Interviewer: The target is a bacterial PilZ domain-containing protein: MKTGDTGVEKRKYVRLDRSVMISYKKAGSSEGYDMTNTKDISKGGTFFFSNVSYPVGTELELLVNFPFRIGKERAKIICKVVNVIKKDKFYGIGVEFIKMDKTVLSELHLFIDNLKKKLGLE

The starting minibinder is: QEFLRNFKSYDELFEKMLSMDPEGKKLFKELKKKTKTKKERKKFYEKHPDKFEKLFEKHGDEFIKVLEEQ

Modelled complex:
């Protein structure tokens, strides 16, 4: 929304338009997951909404129900907080994916690439 | 839409979204009845992700629009 940046940077971070529900918690924590939704998902990360903040660099465990995995368990992804936006009533949390199953990673990349093709971005 | 704009937290907005749908009202009543603490709420979410996802698919676009306007 903010800037008309280079097309190369935007294509690298093409995002799934459809918001999905996710579960999340601090990595390694014994507490249960909280539940929220994403604003967007790309090959390298996601942005989601939260009642709580995390310092940049915090590792989180996400459970993501990707639309391309119907009937399968939610994908477990380890990620790192790279951006926090404080709003009046909640936080926006940007994370970078750092670990996920190879099959999930391949499926995500294929899905995003196919979405780009469908939308005429590549 | 004006109803959704009057909220204090992400959780309250999500609960308002649920209350707009007959199936959501039932889920919200069950949530209130079974969960008195954040820990119990987290466990409820973990047991029933498909129920929340279904309602989110139905009403989530308006909900997300309200979130992004903040």
């Amino acid at each position: 929304m903010k800037t008309g940046d280079t097309g190369v940077e935007k294509r690298k971070y093409v995002r799934l338009d459809r918001s999905v529900m996710i579960s999340y918690k601090k990595a390694g924590s014994s507490e249960g997951y909280d539940m929220t939704n994403t604003k967007d998902i790309s090959k390298g990360g996601t942005f989601f909404f939260s009642n709580v903040s995390y310092p940049v660099g915090t590792e989180l465990e996400l459970l993501v129900n990707f639309p391309f995995r119907i009937g399968k368990e939610r994908a477990k992804i380890i990620c790192k907080v790279v951006n926090v936006i404080k709003k009046d009533k909640f936080y926006g949390i940007g994370v970078e994916f750092i670990k996920m199953d190879k099959t999930v990673l391949s499926e995500l990349h294929l899905f995003i690439d196919n979405l780009k093709k469908k939308l005429g971005l590549e | 839409q004006e109803f959704l704009r009057n909220f204090k937290s992400y959780d309250e907005l999500f609960e308002k979204m649920l209350s707009m749908d007959p199936e959501g009202k039932k889920l919200f009543k069950e949530l209130k009845k079974k969960t008195k603490t954040k820990k119990e709420r987290k466990k409820f979410y973990e047991k029933h992700p498909d129920k929340f996802e279904k309602l989110f698919e139905k009403h989530g676009d308006e909900f997300i629009k309200v979130l992004e306007e903040q």

All structures and binding outcomes here are computed predictions, not measurements.

Does L67K make the binder less effective at binding the target?

Designer: Yes, far less, by prediction. L67, on the binder's third helix, rests against target F49 and F90. With lysine there, no reliable bound structure emerges, probably because a charge suits that aromatic patch poorly. We keep leucine.

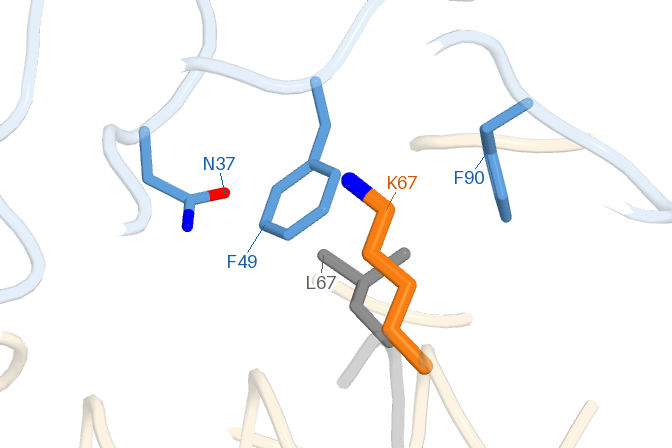
L67K near target N37, F49 and F90, with the old side chain gray, the new one orange and target residues blue. The close-ups each come from a single predicted structure, whose polar contacts are dashed; the discussion ignores those that don't recur across predictions.

Interviewer: Relative to the baseline, is the candidate with F7Y and D11F a tighter or looser binder?

Designer: Much looser, as modelled. Binder F7, in a loop, lies against target K89 and F90, while D11, on the first helix, hydrogen-bonds to target N51. Phenylalanine's side chain cannot make that bond, but the candidate's placement is uncertain and either edit could be responsible.

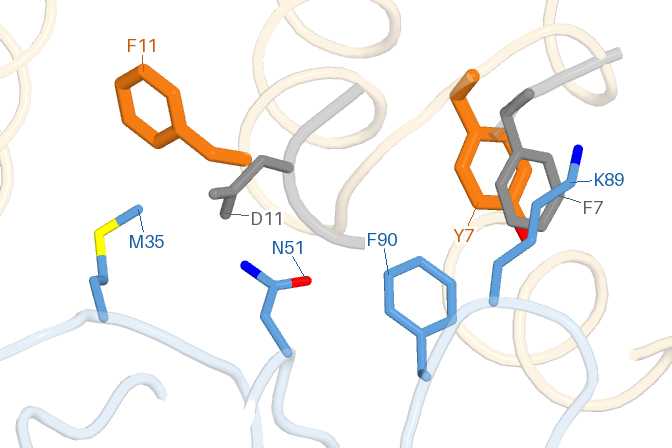
F7Y and D11F with target M35, N51, K89 and F90.

Interviewer: Do F52Y and L67K together cost us anything in binding?

Designer: Yes, the predicted loss is large, and the binding position is unresolved. Binder F52, on the third helix, normally touches target M35. L67K did similar damage alone, so this says little about tyrosine.

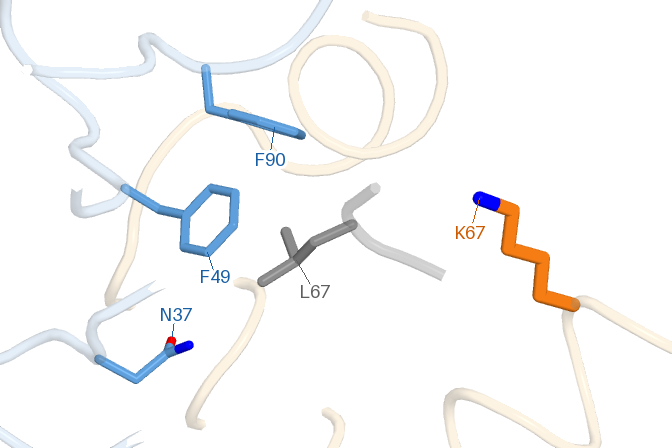
L67K, laid onto the earlier design's pose, with target N37, F49 and F90.

Interviewer: Is binding better after P49G and E53M, or not?

Designer: It's predicted to be worse. On the third helix, glycine gives up proline's contact with target R74 and only grazes target M21. Methionine still meets target M21 and N65 but loses glutamate's hydrogen bond to N65. Binder Y10 also loses its bond to the backbone of target N37. Any of these losses could matter.

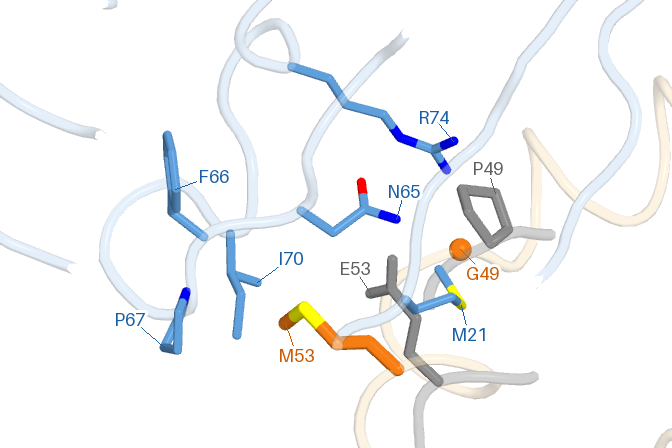
E53M and P49G with target M21, N65 and R74 among their neighbors.

Interviewer: F52R with L67F: keep or toss?

Designer: Toss; computed binding worsens. Arginine brings charge to the spot facing target M35, and phenylalanine adds bulk beside target F49 and F90. Either might fit badly, but there is no dependable structure to examine.

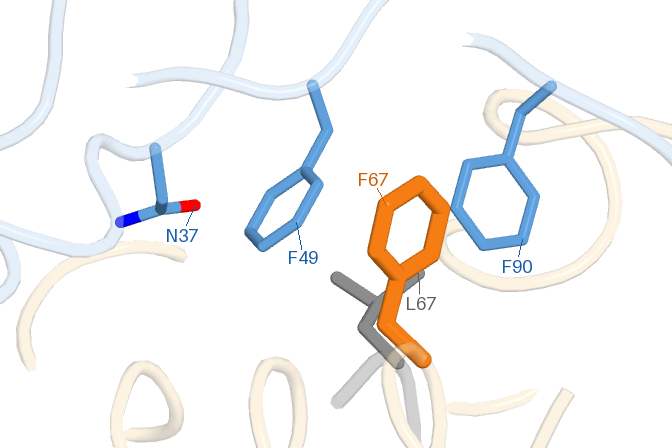
L67F with target N37, F49 and F90.

Interviewer: Is Y10L with E68F an improvement or a regression?

Designer: A predicted regression. Binder Y10, on the first helix, hydrogen-bonds to target T36 and N37. Leucine keeps the contact with target F49 and the backbone bond to target N51, but loses those other bonds, a plausible cause. F68, near the end of the third helix, touches target K39 as glutamate did. Binder E57 also loses its salt bridge to target R18, so the blame is hard to assign.

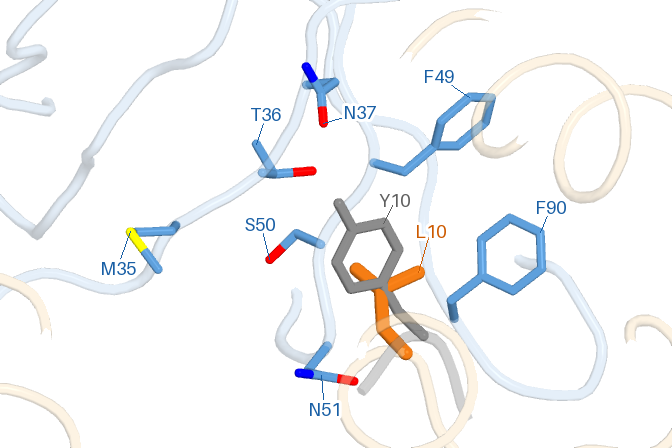
Y10L with surrounding target residues, including T36, N37, F49 and N51.

Interviewer: Do K8N and E68F make the binder less effective?

Designer: Yes, much less in the prediction, with no trustworthy placement. Binder K8, in a loop, only brushes target K89, and E68F removes a negative charge beside target K39. Both candidates containing E68F fall behind, which casts suspicion on it without isolating it.

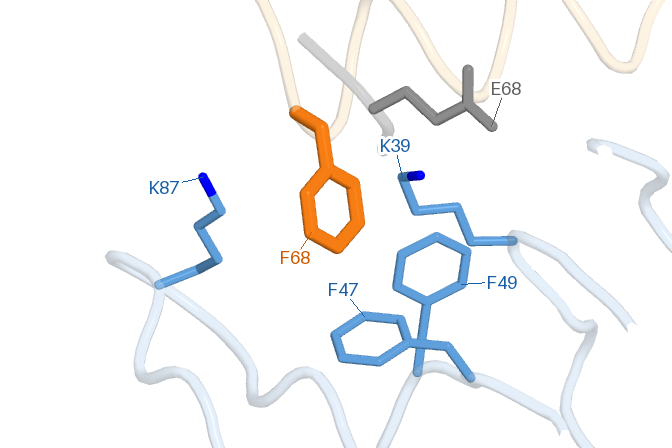
E68F with target K39, F47, F49 and K87.

Interviewer: Is the E57L candidate tighter or looser?

Designer: Neither; predicted affinity roughly matches the baseline. Binder E57, on the third helix, forms a salt bridge with target R18, while leucine finds no lasting partner. That bridge seems dispensable, though with nothing gained the baseline stands.

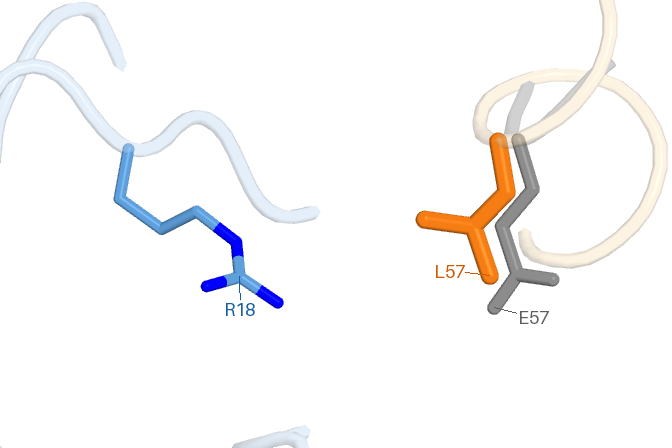
E57L with target R18.

Interviewer: Do K8E and K42F cost us anything?

Designer: No, modelled binding holds about level. Binder position 8 still only skims target K89. On the third helix, K42 has a salt bridge to target E31 and touches G32, Y33 and D34. Phenylalanine instead lies against target S23, Y33, M35, L63 and R74. Binder K38 and E46 gain salt bridges to target D34 and R74, while binder E53 loses its bond to N65. The changes may cancel out, and neither edit is retained.

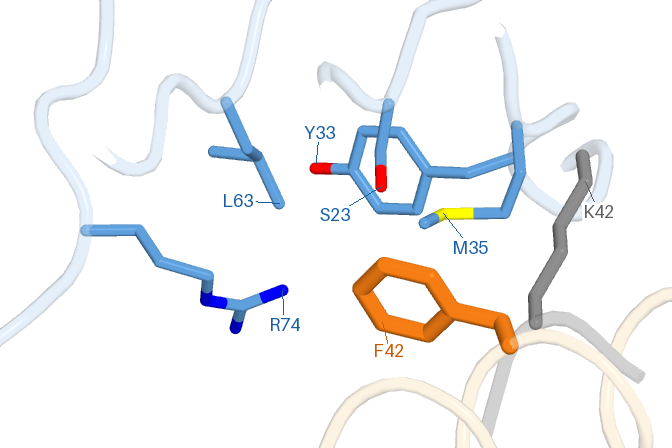
K42F, with the old binder laid onto the new pose, beside target S23, Y33, M35, L63 and R74.

Interviewer: Is binding better after F14M and F56K?

Designer: No, it's predicted to be far worse. Binder F14 and F56, from the first and third helices, both press on target M21, and F56 also meets target S19 and N37. Replacing both rings, one with a charge, probably disrupts a hydrophobic cluster, although the candidate's structure is too uncertain to confirm that.

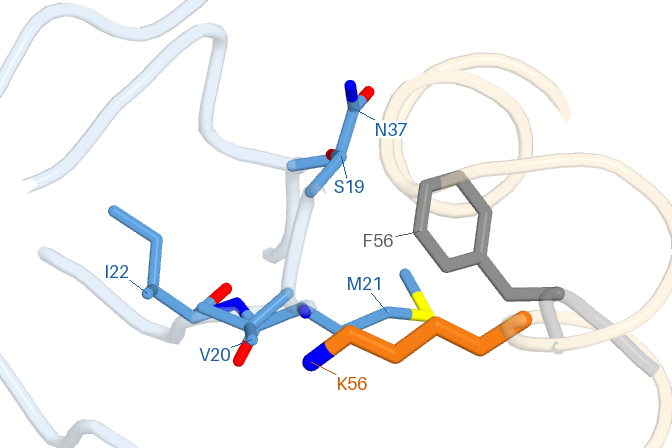
F56K, laid onto the earlier design's pose, with target S19, V20, M21, I22 and N37.

Interviewer: K42R with E46Q: keep or toss?

Designer: Keep; predicted binding improves, and this becomes the baseline. Arginine's broad charged tip forms salt bridges with both target E31 and D34, where lysine bridged only E31. Q46, a helical turn along, still lies against target Y33 but loses glutamate's bond to its backbone. Both edits make the binder more positive near an acidic stretch, so either may help.

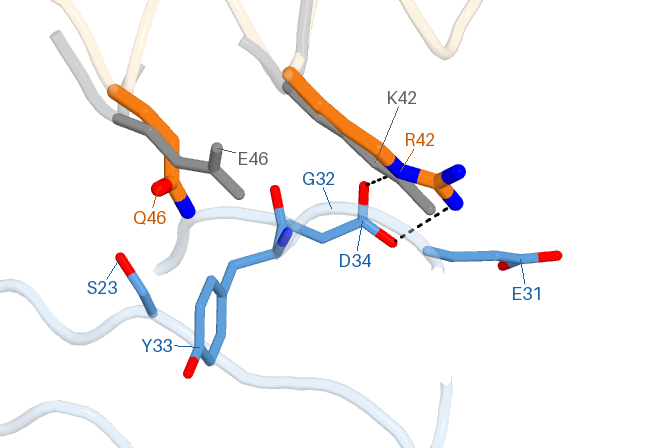
K42R and E46Q with target S23, E31, G32, Y33 and D34.

Interviewer: Is K39A with P49V an improvement or a regression?

Designer: An improvement, as computed, and both are carried forward. Binder position 39 has no consistent target contact either way. Valine keeps proline's contact with target R74 and adds M35, and it may sit more comfortably within the third helix. Binder Q46 also gains a hydrogen bond to target S23, and binder F63 reaches target N37. Valine is the likelier contributor, but it isn't tried alone.

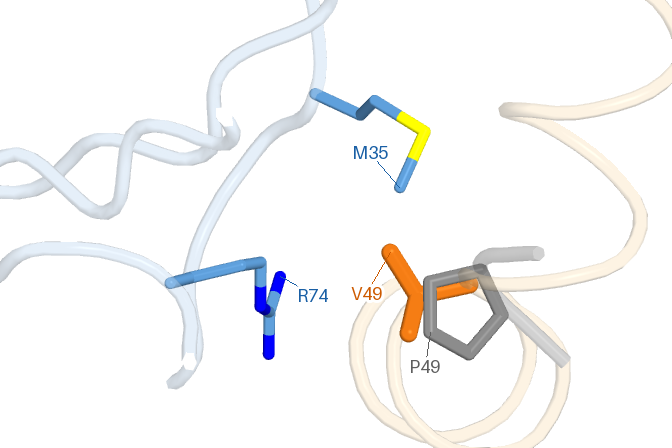
P49V with target M35 and R74.

Interviewer: Does Y45K make the binder less effective?

Designer: No, it's predicted to be more effective, so it joins the baseline. Both side chains rest on target M35 from the third helix, lysine presumably through its hydrocarbon stem. The contacts don't explain the gain, though added positive charge near the target's acidic residues might.

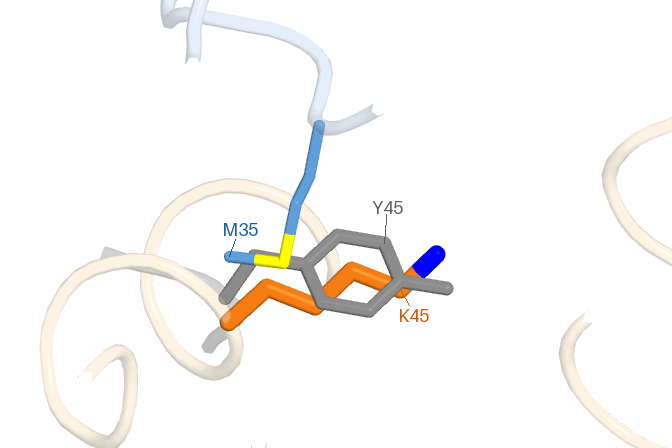
Y45K with target M35.

Interviewer: Is the Q46E candidate tighter or looser?

Designer: Looser, by prediction. Binder Q46 now hydrogen-bonds to target S23 and R74 and lies against Y33. Glutamate keeps the S23 and Y33 contacts and forms a salt bridge with R74, while binder E68 gains one with target K39. Those bridges don't account for a loss; perhaps a negative charge near target D34 is costly. Glutamine stays, and this reversal suggests it contributed to the earlier paired gain.

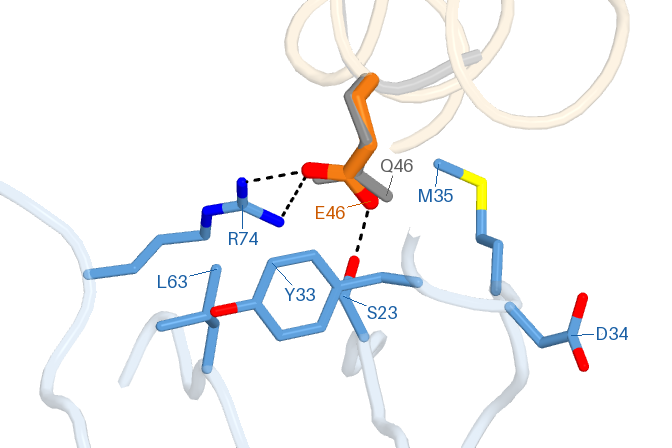
Q46E with target S23, Y33, D34, M35, L63 and R74.

Interviewer: Does F52Y alone cost us anything?

Designer: No, expected binding is about the same. Tyrosine touches target M35 just as phenylalanine does, although binder F7 slips off target F90. The hydroxyl seems tolerated, supporting L67K as the problem in their earlier pairing. We stay with phenylalanine.

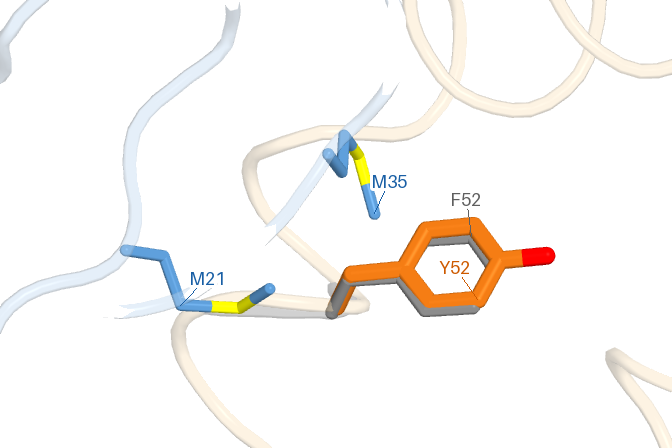
F52Y with target M21 and M35.

Interviewer: Is binding better after Y10P and D11T?

Designer: No, modelled binding is worse. Proline loses tyrosine's hold on target T36, N37 and F49, touching S50, N51 and F90 instead, and it may disturb the first helix. Threonine preserves hydrogen bonding to target N51, while binder F14 loses target M21. As with Y10L, the bonds to N37 disappear, which points toward position 10 without proving it.

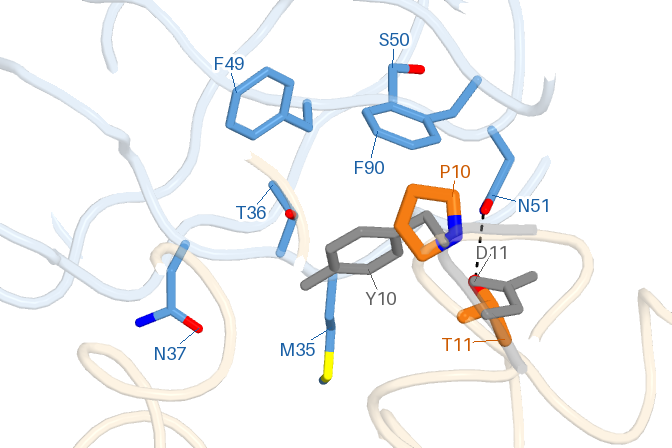
Y10P and D11T with surrounding target residues, including T36, N37, F49 and N51.

Interviewer: E2D: keep or toss?

Designer: Either; predicted binding is essentially unaffected. This binder loop position makes no sustained target contact with either acidic side chain, so the baseline remains.

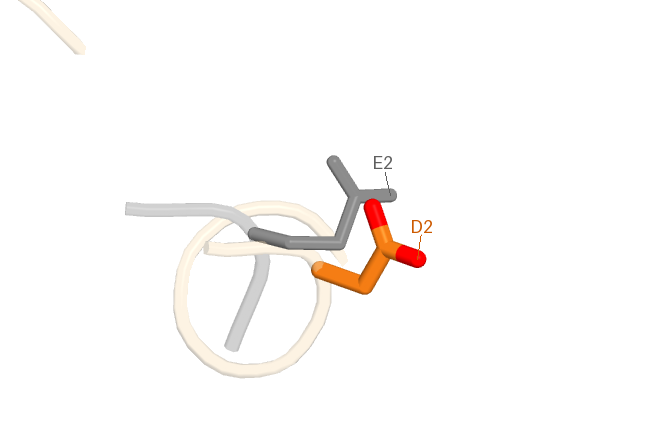
E2D, with no target residue close enough to be drawn.

Interviewer: Which design is best overall?

Designer: The one carrying K39A, K42R, Y45K, Q46 in place of glutamate, and P49V. It is predicted to bind far better than the start, with a confidently modelled interface: QEFLRNFKSYDELFEKMLSMDPEGKKLFKELKKKTKTKAERRKFKQKHVDKFEKLFEKHGDEFIKVLEEQ

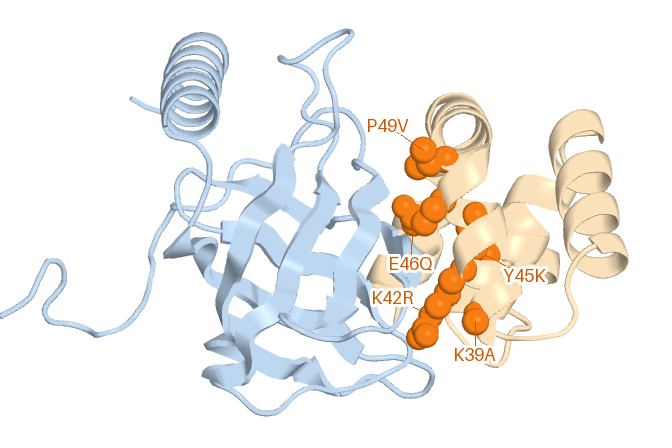
The whole final complex, target pale blue and binder pale orange, with side chains that differ from the start as orange spheres.

Interviewer: What does this target want from a binder?

Designer: The predictions favor hydrophobic side chains over its nonpolar patches: binder L67 on target F49 and F90, F7 on F90, F14 and F56 on target M21, and V49 and an aromatic residue at 52 on target M35. They favor keeping binder Y10 and E53 for their hydrogen bonds to target N37 and N65, and a hydrogen-bonding side chain at 11 for target N51. Around target E31, Y33 and D34, they prefer positive or neutral polar partners: binder R42, K45 and Q46.

They argue against lysine at binder position 67 and glutamate at 46. With less certainty, since the edits come in pairs, they also discourage charges at 52 or 56, phenylalanine at 68 and replacing Y10. Binder positions 2 and 57 tolerate the edits tried, and extra salt bridges are no guarantee of better predicted binding.